User: This 92-residue minibinder is designed against a BON domain-containing protein from Sphingobacteriaceae. How does it sit?

Target: MGLFDQVNKAVVNQQQQNNYGDVLKKAGINIPNLWVQDVDGTLTIAGTVPDMQTAEKAVAALKSQPGVVNVFNLLEMEDLTSKNIKMKVITQSSNLNIRKGPGTDYEIVGKAKHESQVQLIKKMYNDWYYVRTEDGVEGFSSANYLQGI

Starting design: DIFKKIFELAEKAKSKEEFMKSFAKYYDEVSKKIPLSKEEKIKIFATVYTDVQKKFGVDEKTQNFLSELFVLALKVPGENLSKKYEEWLKKQ

Predicted complex (target, then binder):
Amino acid sequence: MGLFDQVNKAVVNQQQQNNYGDVLKKAGINIPNLWVQDVDGTLTIAGTVPDMQTAEKAVAALKSQPGVVNVFNLLEMEDLTSKNIKMKVITQSSNLNIRKGPGTDYEIVGKAKHESQVQLIKKMYNDWYYVRTEDGVEGFSSANYLQGI
Amino acid sequence: DIFKKIFELAEKAKSKEEFMKSFAKYYDEVSKKIPLSKEEKIKIFATVYTDVQKKFGVDEKTQNFLSELFVLALKVPGENLSKKYEEWLKKQ
Repeated sequence: MGLFDQVNKAVVNQQQQNNYGDVLKKAGINIPNLWVQDVDGTLTIAGTVPDMQTAEKAVAALKSQPGVVNVFNLLEMEDLTSKNIKMKVITQSSNLNIRKGPGTDYEIVGKAKHESQVQLIKKMYNDWYYVRTEDGVEGFSSANYLQGI
Repeated sequence: DIFKKIFELAEKAKSKEEFMKSFAKYYDEVSKKIPLSKEEKIKIFATVYTDVQKKFGVDEKTQNFLSELFVLALKVPGENLSKKYEEWLKKQ
């Protein structure tokens, strides 16, 4: 039984979902698997959003509410695997590093060839994308070297 | 009983930094022994955040970093959160 099922069974957590869900809807933001915890104005938000901009707007909308001290963002970006989105490696001449984590300080686990295509799996914070290369390597790569086809 | 331990770490800590360091170390230990679900990770990180905020207050940089640690916990198996936190502290 998952966290969102547990929330649906807890009366207090159900009220928090409804109240903050309405705040987000008024701001034009719909998160169908929304999970929100409010402990004396300390909020935690989880769920799935299409992009980082939506996540930022959701956090800002919650921060603007009376009594909210802080908002802890655990929102995830949408998994894009089923959309089969391809991106071209637009490095000048080198192969693009595929890393274990979203940053240049993470171990390289593979490379995407210059001018090859990768499949976009998920957009991450800080301009890193989670991708799958033509030869099946999965990992994080800088969005700066990827272009939508 | 992970949550009981987190509570004890928060009660014993004399600073936000001490709590965060002890939590990251504890999480590294637990994640090697126990496969944690996404839902359990969300609850763990929510608990850590609320405990830190309640006792010490949390600035924007620290809460953004906790969010990044959560992403690492979800997507990077075996990532050493304690090492990552120490590296982040040096940059502050």

Model: Binder helices 3 and 4 lie against the target's strands, with I42 and A46 on target W35, and Y49 and L66 on target F72. Farther along, binder L72 and K84 meet target Y106. Every structure and effect here is a prediction, with no binding measurements behind it.

User: Binder D51 in helix 3 has no steady contact, and Q63 in helix 4 hydrogen-bonds to target N70. Would predicted binding be better or worse after D51H and Q63K?

Model: Better, so this variant becomes the running best. Binder K63 keeps the N70 bond and adds one to the backbone of target V71, despite lying near the target's own K63. H51 only grazes target V7. The added bond may help, but neither change is tested alone.

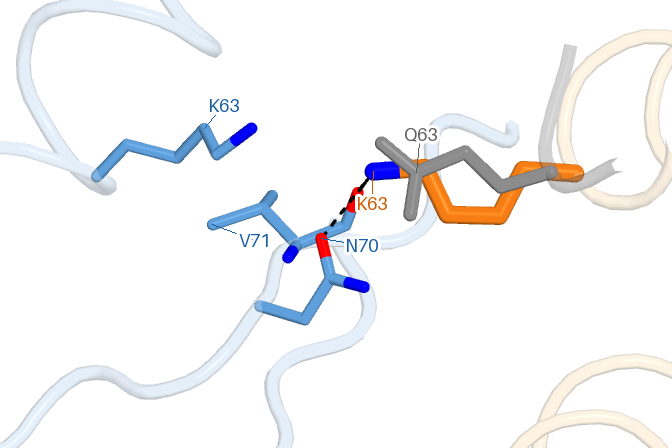
Q63K beside target K63, N70 and V71, with the old side chain gray, the new one orange and target residues blue. Dashes in these pictures mark polar contacts in a single prediction; the text goes by what most predictions agree on, which may be fewer bonds.

User: Binder V58, in a loop, only brushes target N70. Is the predicted effect of V58A on affinity positive, negative or null?

Model: Null, so V58 stays. A58 hydrogen-bonds to target N70 through its backbone, which suggests the side chain matters little.

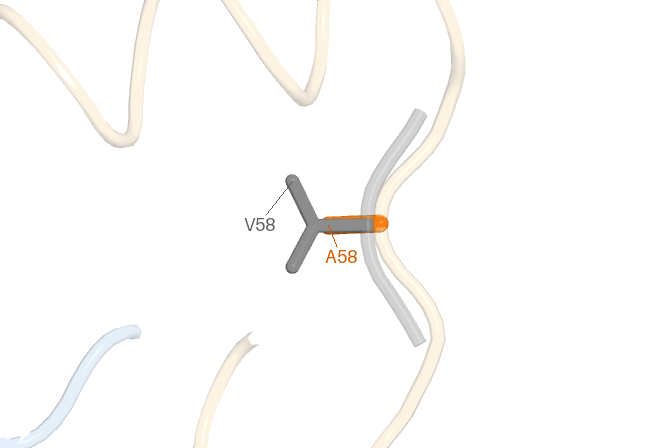
V58A, with no target residue close enough to draw.

User: Binder A46 in helix 3 rests on target W35 and T44. How does A46D look for binding?

Model: Very poor; predicted binding deteriorates sharply, and no reliable bound arrangement emerges. A larger, charged group probably fits badly where a methyl sits against the tryptophan.

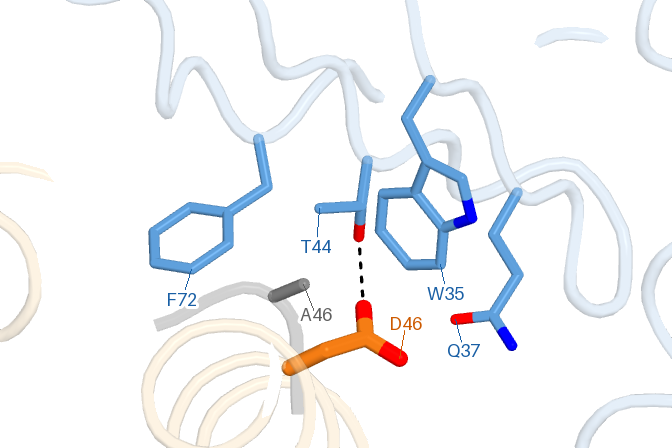
A46D with target W35, Q37, T44 and F72.

User: I'm deciding whether to order E60D. Binder E60 in helix 4 just skims target K63 and N70. Is the variant expected to bind better or worse than the running best?

Model: Neither, it's predicted to be about the same. The shorter D60 has no lasting contact, and the glutamate's light touch apparently contributes little.

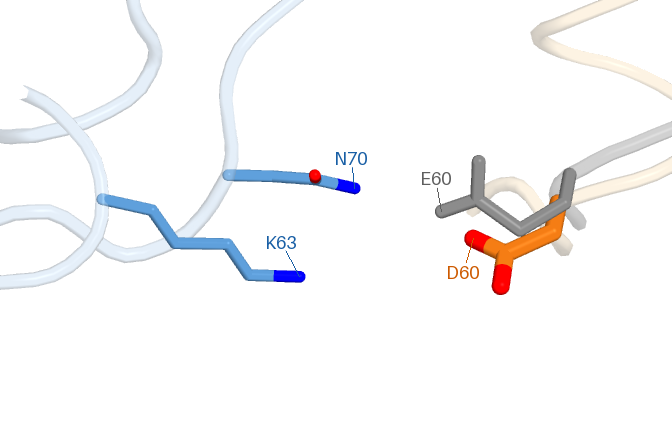
E60D near target K63 and N70.

User: Binder V52 in helix 3 has no regular target contact, while E87 in helix 5 lies near the like-charged target D105. Would binding be better or worse after V52L and E87K?

Model: Better, by prediction, and both are carried forward. Neither new residue touches the target steadily. Removing repulsion with D105 is a plausible reason, though the leucine's share can't be separated.

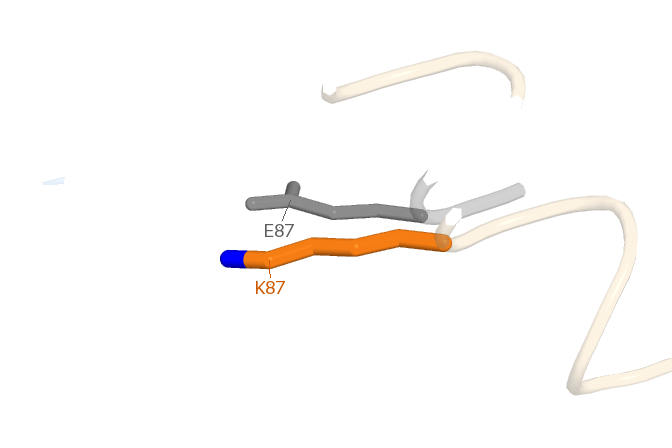
E87K, with no target residue near enough to show.

User: Binder K75 in helix 4 lies against target K122, another positive charge. Is the effect of K75E positive, negative or null?

Model: Positive for predicted affinity, making this the running best. E75 packs against target M124 and E76, and binder Y49 regains a hydrogen bond to target N70. Relief from the lysine pairing likely outweighs the new like-charge neighbor, E76.

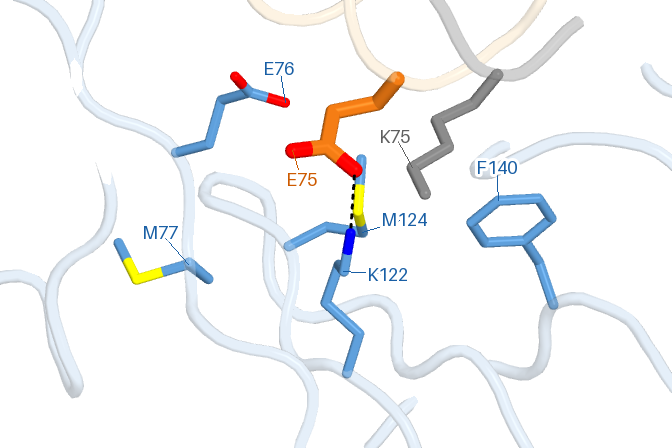
K75E among target E76, M77, K122, M124 and F140.

User: Binder F7 in helix 1 is off the interface. Binder K63 bonds to target N70 and V71 and leans on F72. How do F7M and K63W look?

Model: Unremarkable, with predicted binding unchanged, so neither is kept. M7 stays away from the target. W63 retains the V71 backbone bond and covers target V59, F72 and N73, while binder positions 49 and 63 lose their N70 bonds. Added packing may offset the lost polar contacts.

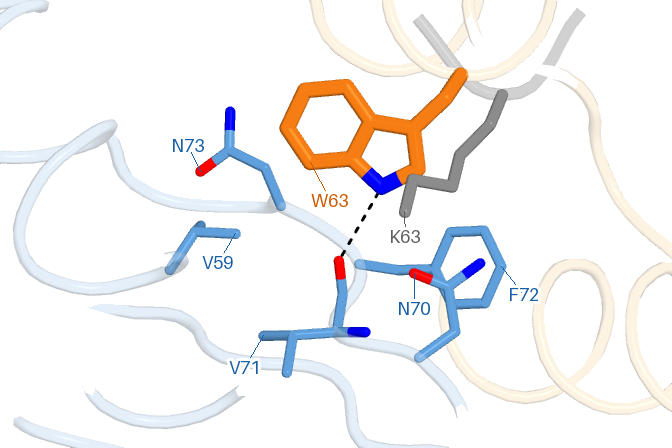
K63W with target V59, N70, V71, F72 and N73.

User: I'm considering ordering K63F with F70Q. Binder K63 has those same contacts, and F70 in helix 4 packs against target F72 and L74. Is this predicted to bind better or worse?

Model: Far worse, with no dependable model of the complex. Phenylalanine can't make the lysine's hydrogen bonds, and glutamine puts a polar group on a hydrophobic patch. Either or both could be responsible.

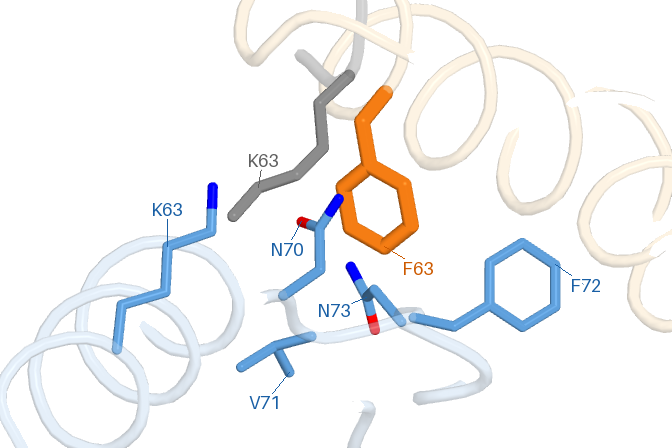
K63F near target K63, N70, V71, F72 and N73.

User: Would the binder do better or worse after F70M alone, replacing that ring on target F72 and L74?

Model: Much worse, according to the prediction. M70 still reaches target L74 but leaves F72, and neighboring helix 4 contacts disappear. Hydrophobicity alone seems insufficient; the ring's shape probably seats the helix. That also makes F70Q a likely contributor to the previous drop.

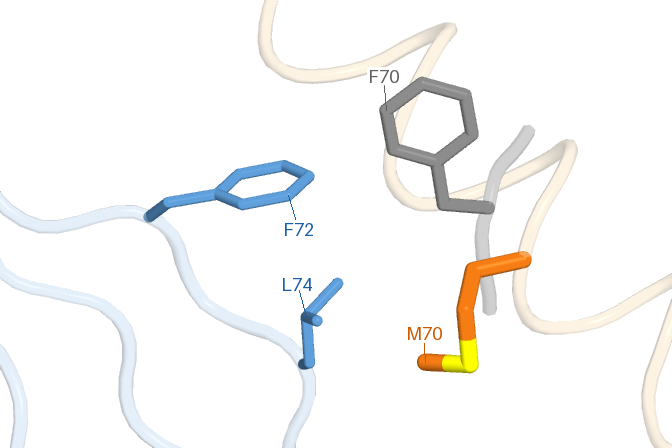
F70M facing target F72 and L74.

User: In helix 4, binder L66 touches target F72 and binder L74 touches target E76. Is the effect of L66V with L74K positive, negative or null?

Model: Negative; modelled affinity falls. The shorter V66 no longer reaches F72. Binder K74 forms a salt bridge with E76 but also approaches target K122. Lost packing and repulsion could each outweigh the bridge.

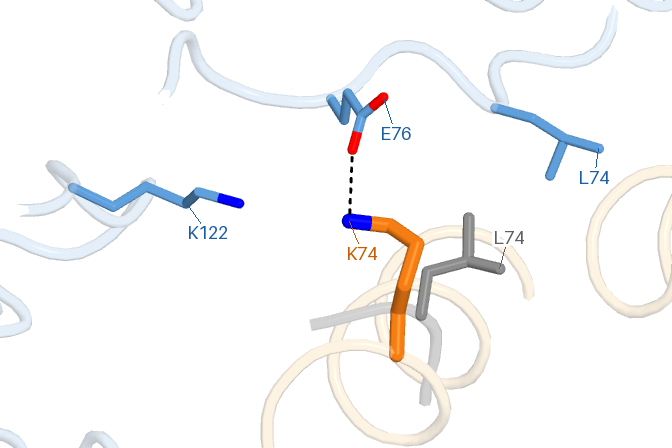
L74K with target L74, E76 and K122.

User: Binder A46 sits on target W35 and T44, and H51 has no firm contact. How do A46K and H51M look?

Model: Poor; computed binding deteriorates despite new contacts. K46 keeps W35 and T44 and hydrogen-bonds to target Q37 and the V7 backbone, while M51 meets target L3 and V7. The contacts don't explain the drop. Given A46D, position 46 may prefer something small and uncharged, but H51M clouds that inference.

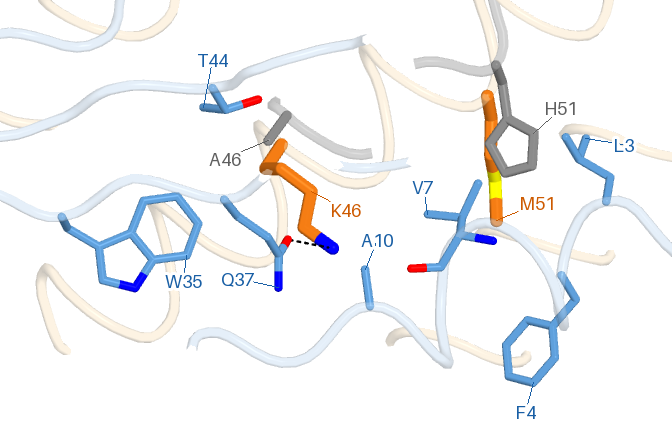
A46K and H51M with target L3, V7, W35, Q37 and T44 among the residues drawn.

User: Another candidate to order is F7V with E75D. Binder F7 is away from the target, and E75 contacts target E76 and M124. Better or worse than the running best?

Model: Neither, it's expected to bind about the same, so it isn't adopted. V7 makes no steady contact. D75 stays on M124 and forms a salt bridge with target K122, still close to E76. Either acid appears to suit this spot.

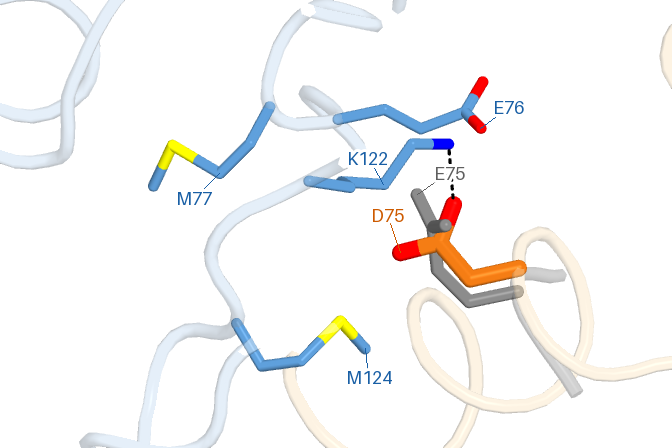
E75D beside target E76, M77, K122 and M124.

User: Binder Y49 in helix 3 packs against target T42, N70 and F72 and bonds to N70. Binder K84 in helix 5 bonds to target Y106. Would binding be better or worse after Y49D and K84R?

Model: Worse, the prediction says. D49 retains only F72, whereas R84 keeps the Y106 bond and gains a salt bridge with target D105. Losing the tyrosine's broad coverage is the likelier cause, though it isn't isolated.

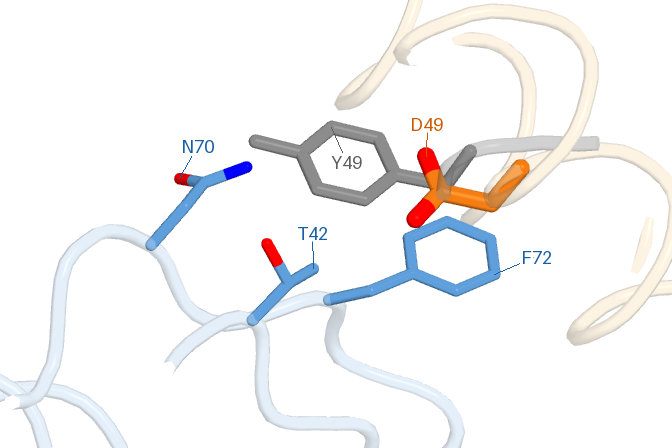
Y49D with target T42, N70 and F72.

User: Binder E79, in a loop, packs against and hydrogen-bonds to target Y106. Is the effect of E79Q positive, negative or null?

Model: Negative for predicted binding. Q79 still touches Y106 but loses the bond, and binder Y49 lets go of target N70. A carboxylate probably accepts the tyrosine's hydrogen bond better than an amide does.

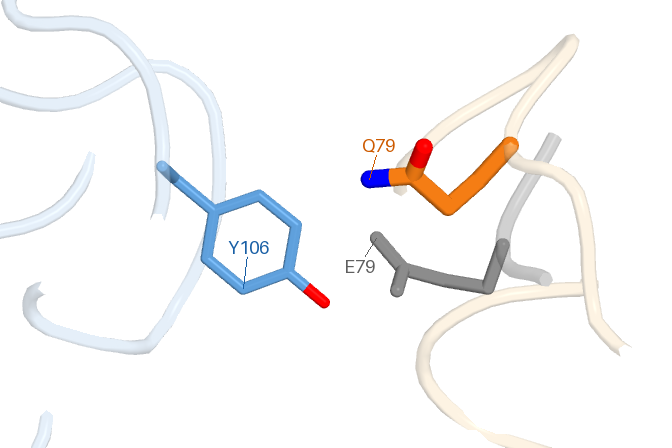
E79Q next to target Y106.

User: How do K63R and E79D look, given binder K63's contacts with target N70, V71 and F72, and E79's with Y106?

Model: Unremarkable; modelled binding is unchanged, and the running best stands. R63 lies on N70 and F72 without the lysine's hydrogen bonds, so those may be dispensable. D79 keeps the Y106 bond, consistent with an acid being useful there.

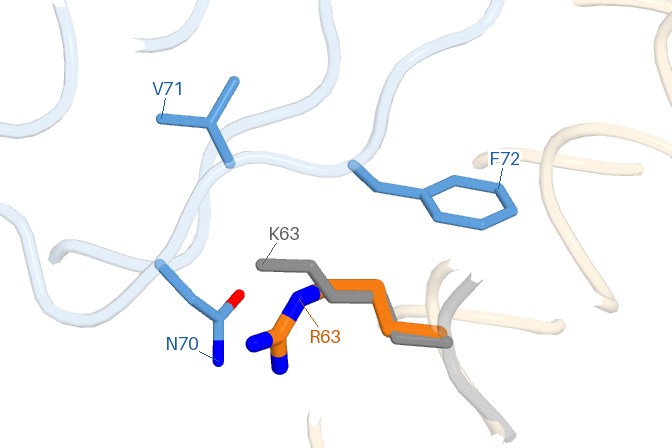
K63R with target N70, V71 and F72.

User: I'm weighing an order for V76N. Binder V76, in a loop, nestles against target P102 and F140. Does it come out better or worse?

Model: Worse; predicted binding drops. N76 trades those contacts for a hydrogen bond to the backbone of target K100. That apparently doesn't repay the lost nonpolar packing.

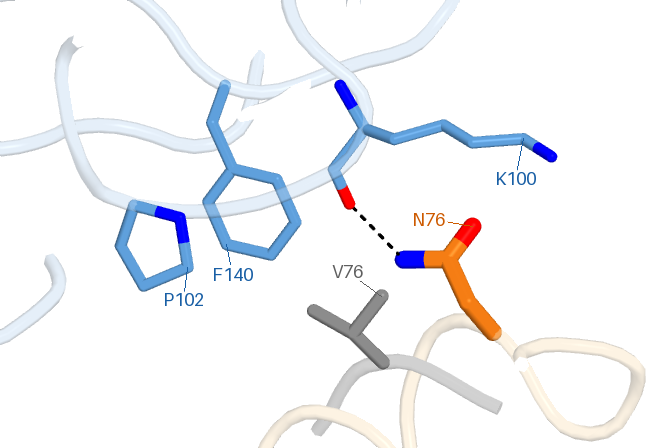
V76N near target K100, P102 and F140.

User: Binder S67 in helix 4 touches target F72 and bonds to the N73 backbone. Would binding be better or worse after S67L?

Model: Far worse, as modelled. L67 loses both contacts and meets target Y125 instead, while binder V71, L74 and E75 each lose packing. Leucine has no hydroxyl for the bond, and its bulk probably displaces the helix.

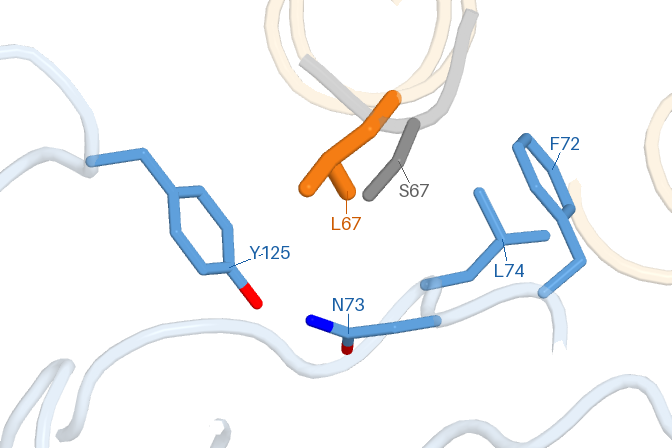
S67L with target F72, N73, L74 and Y125.

User: Binder I42 in helix 3 lies on target W35 and A46, and binder K63 meets target N70, V71 and F72. Is the effect of I42R with K63W positive, negative or null?

Model: Null in the prediction, so neither is kept. R42 leaves W35, keeps target A46, reaches target L74 and forms a salt bridge with E76. W63 again covers target V59, F72 and N73. Gains and losses may balance at both positions.

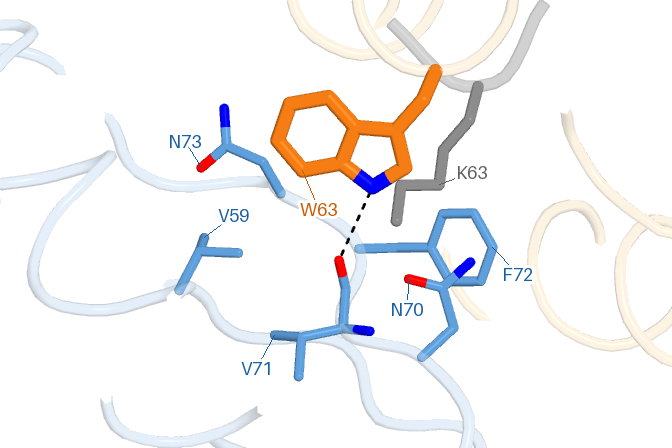
K63W beside target V59, N70, V71, F72 and N73.

User: Which design is best overall?

Model: The K75E variant, which also carries D51H, V52L, Q63K and E87K. It is predicted to bind far better than the start, with a confidently modelled interface.

Final design: DIFKKIFELAEKAKSKEEFMKSFAKYYDEVSKKIPLSKEEKIKIFATVYTHLQKKFGVDEKTKNFLSELFVLALEVPGENLSKKYEKWLKKQ

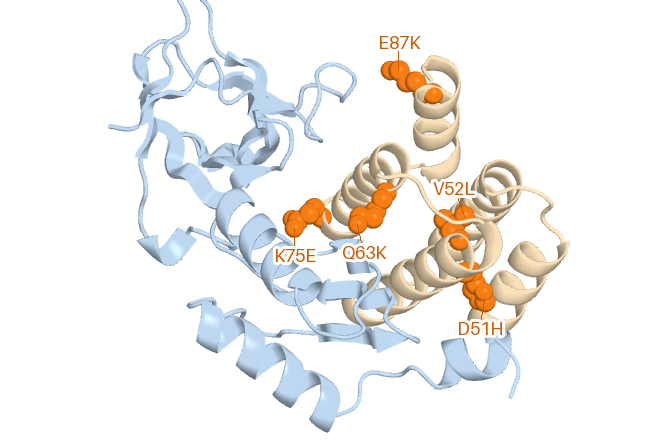
The final complex, with the target pale blue, the binder pale orange and side chains that differ from the start as orange spheres.

User: What does this target want from a binder?

Model: The predictions favor close packing around target F72 and L74: an aromatic ring at binder position 70, a small hydrogen-bonding serine at 67 and, less certainly, Y49 and L66. They also favor alanine at binder 46 against target W35, and a nonpolar residue at binder 76 against target P102 and F140.

At the edges, they favor acids at binder 75, near target K122, and at binder 79, facing target Y106. Removing the acid at binder 87, near target D105, may help too. Binder 63 appears to accept lysine, arginine or tryptophan, and positions 58 and 60 tolerate the shorter side chains tried.

Avoid charge at binder 46, bulk at 67 and loss of the ring at 70. A new salt bridge or hydrogen bond is not expected to make up reliably for lost packing.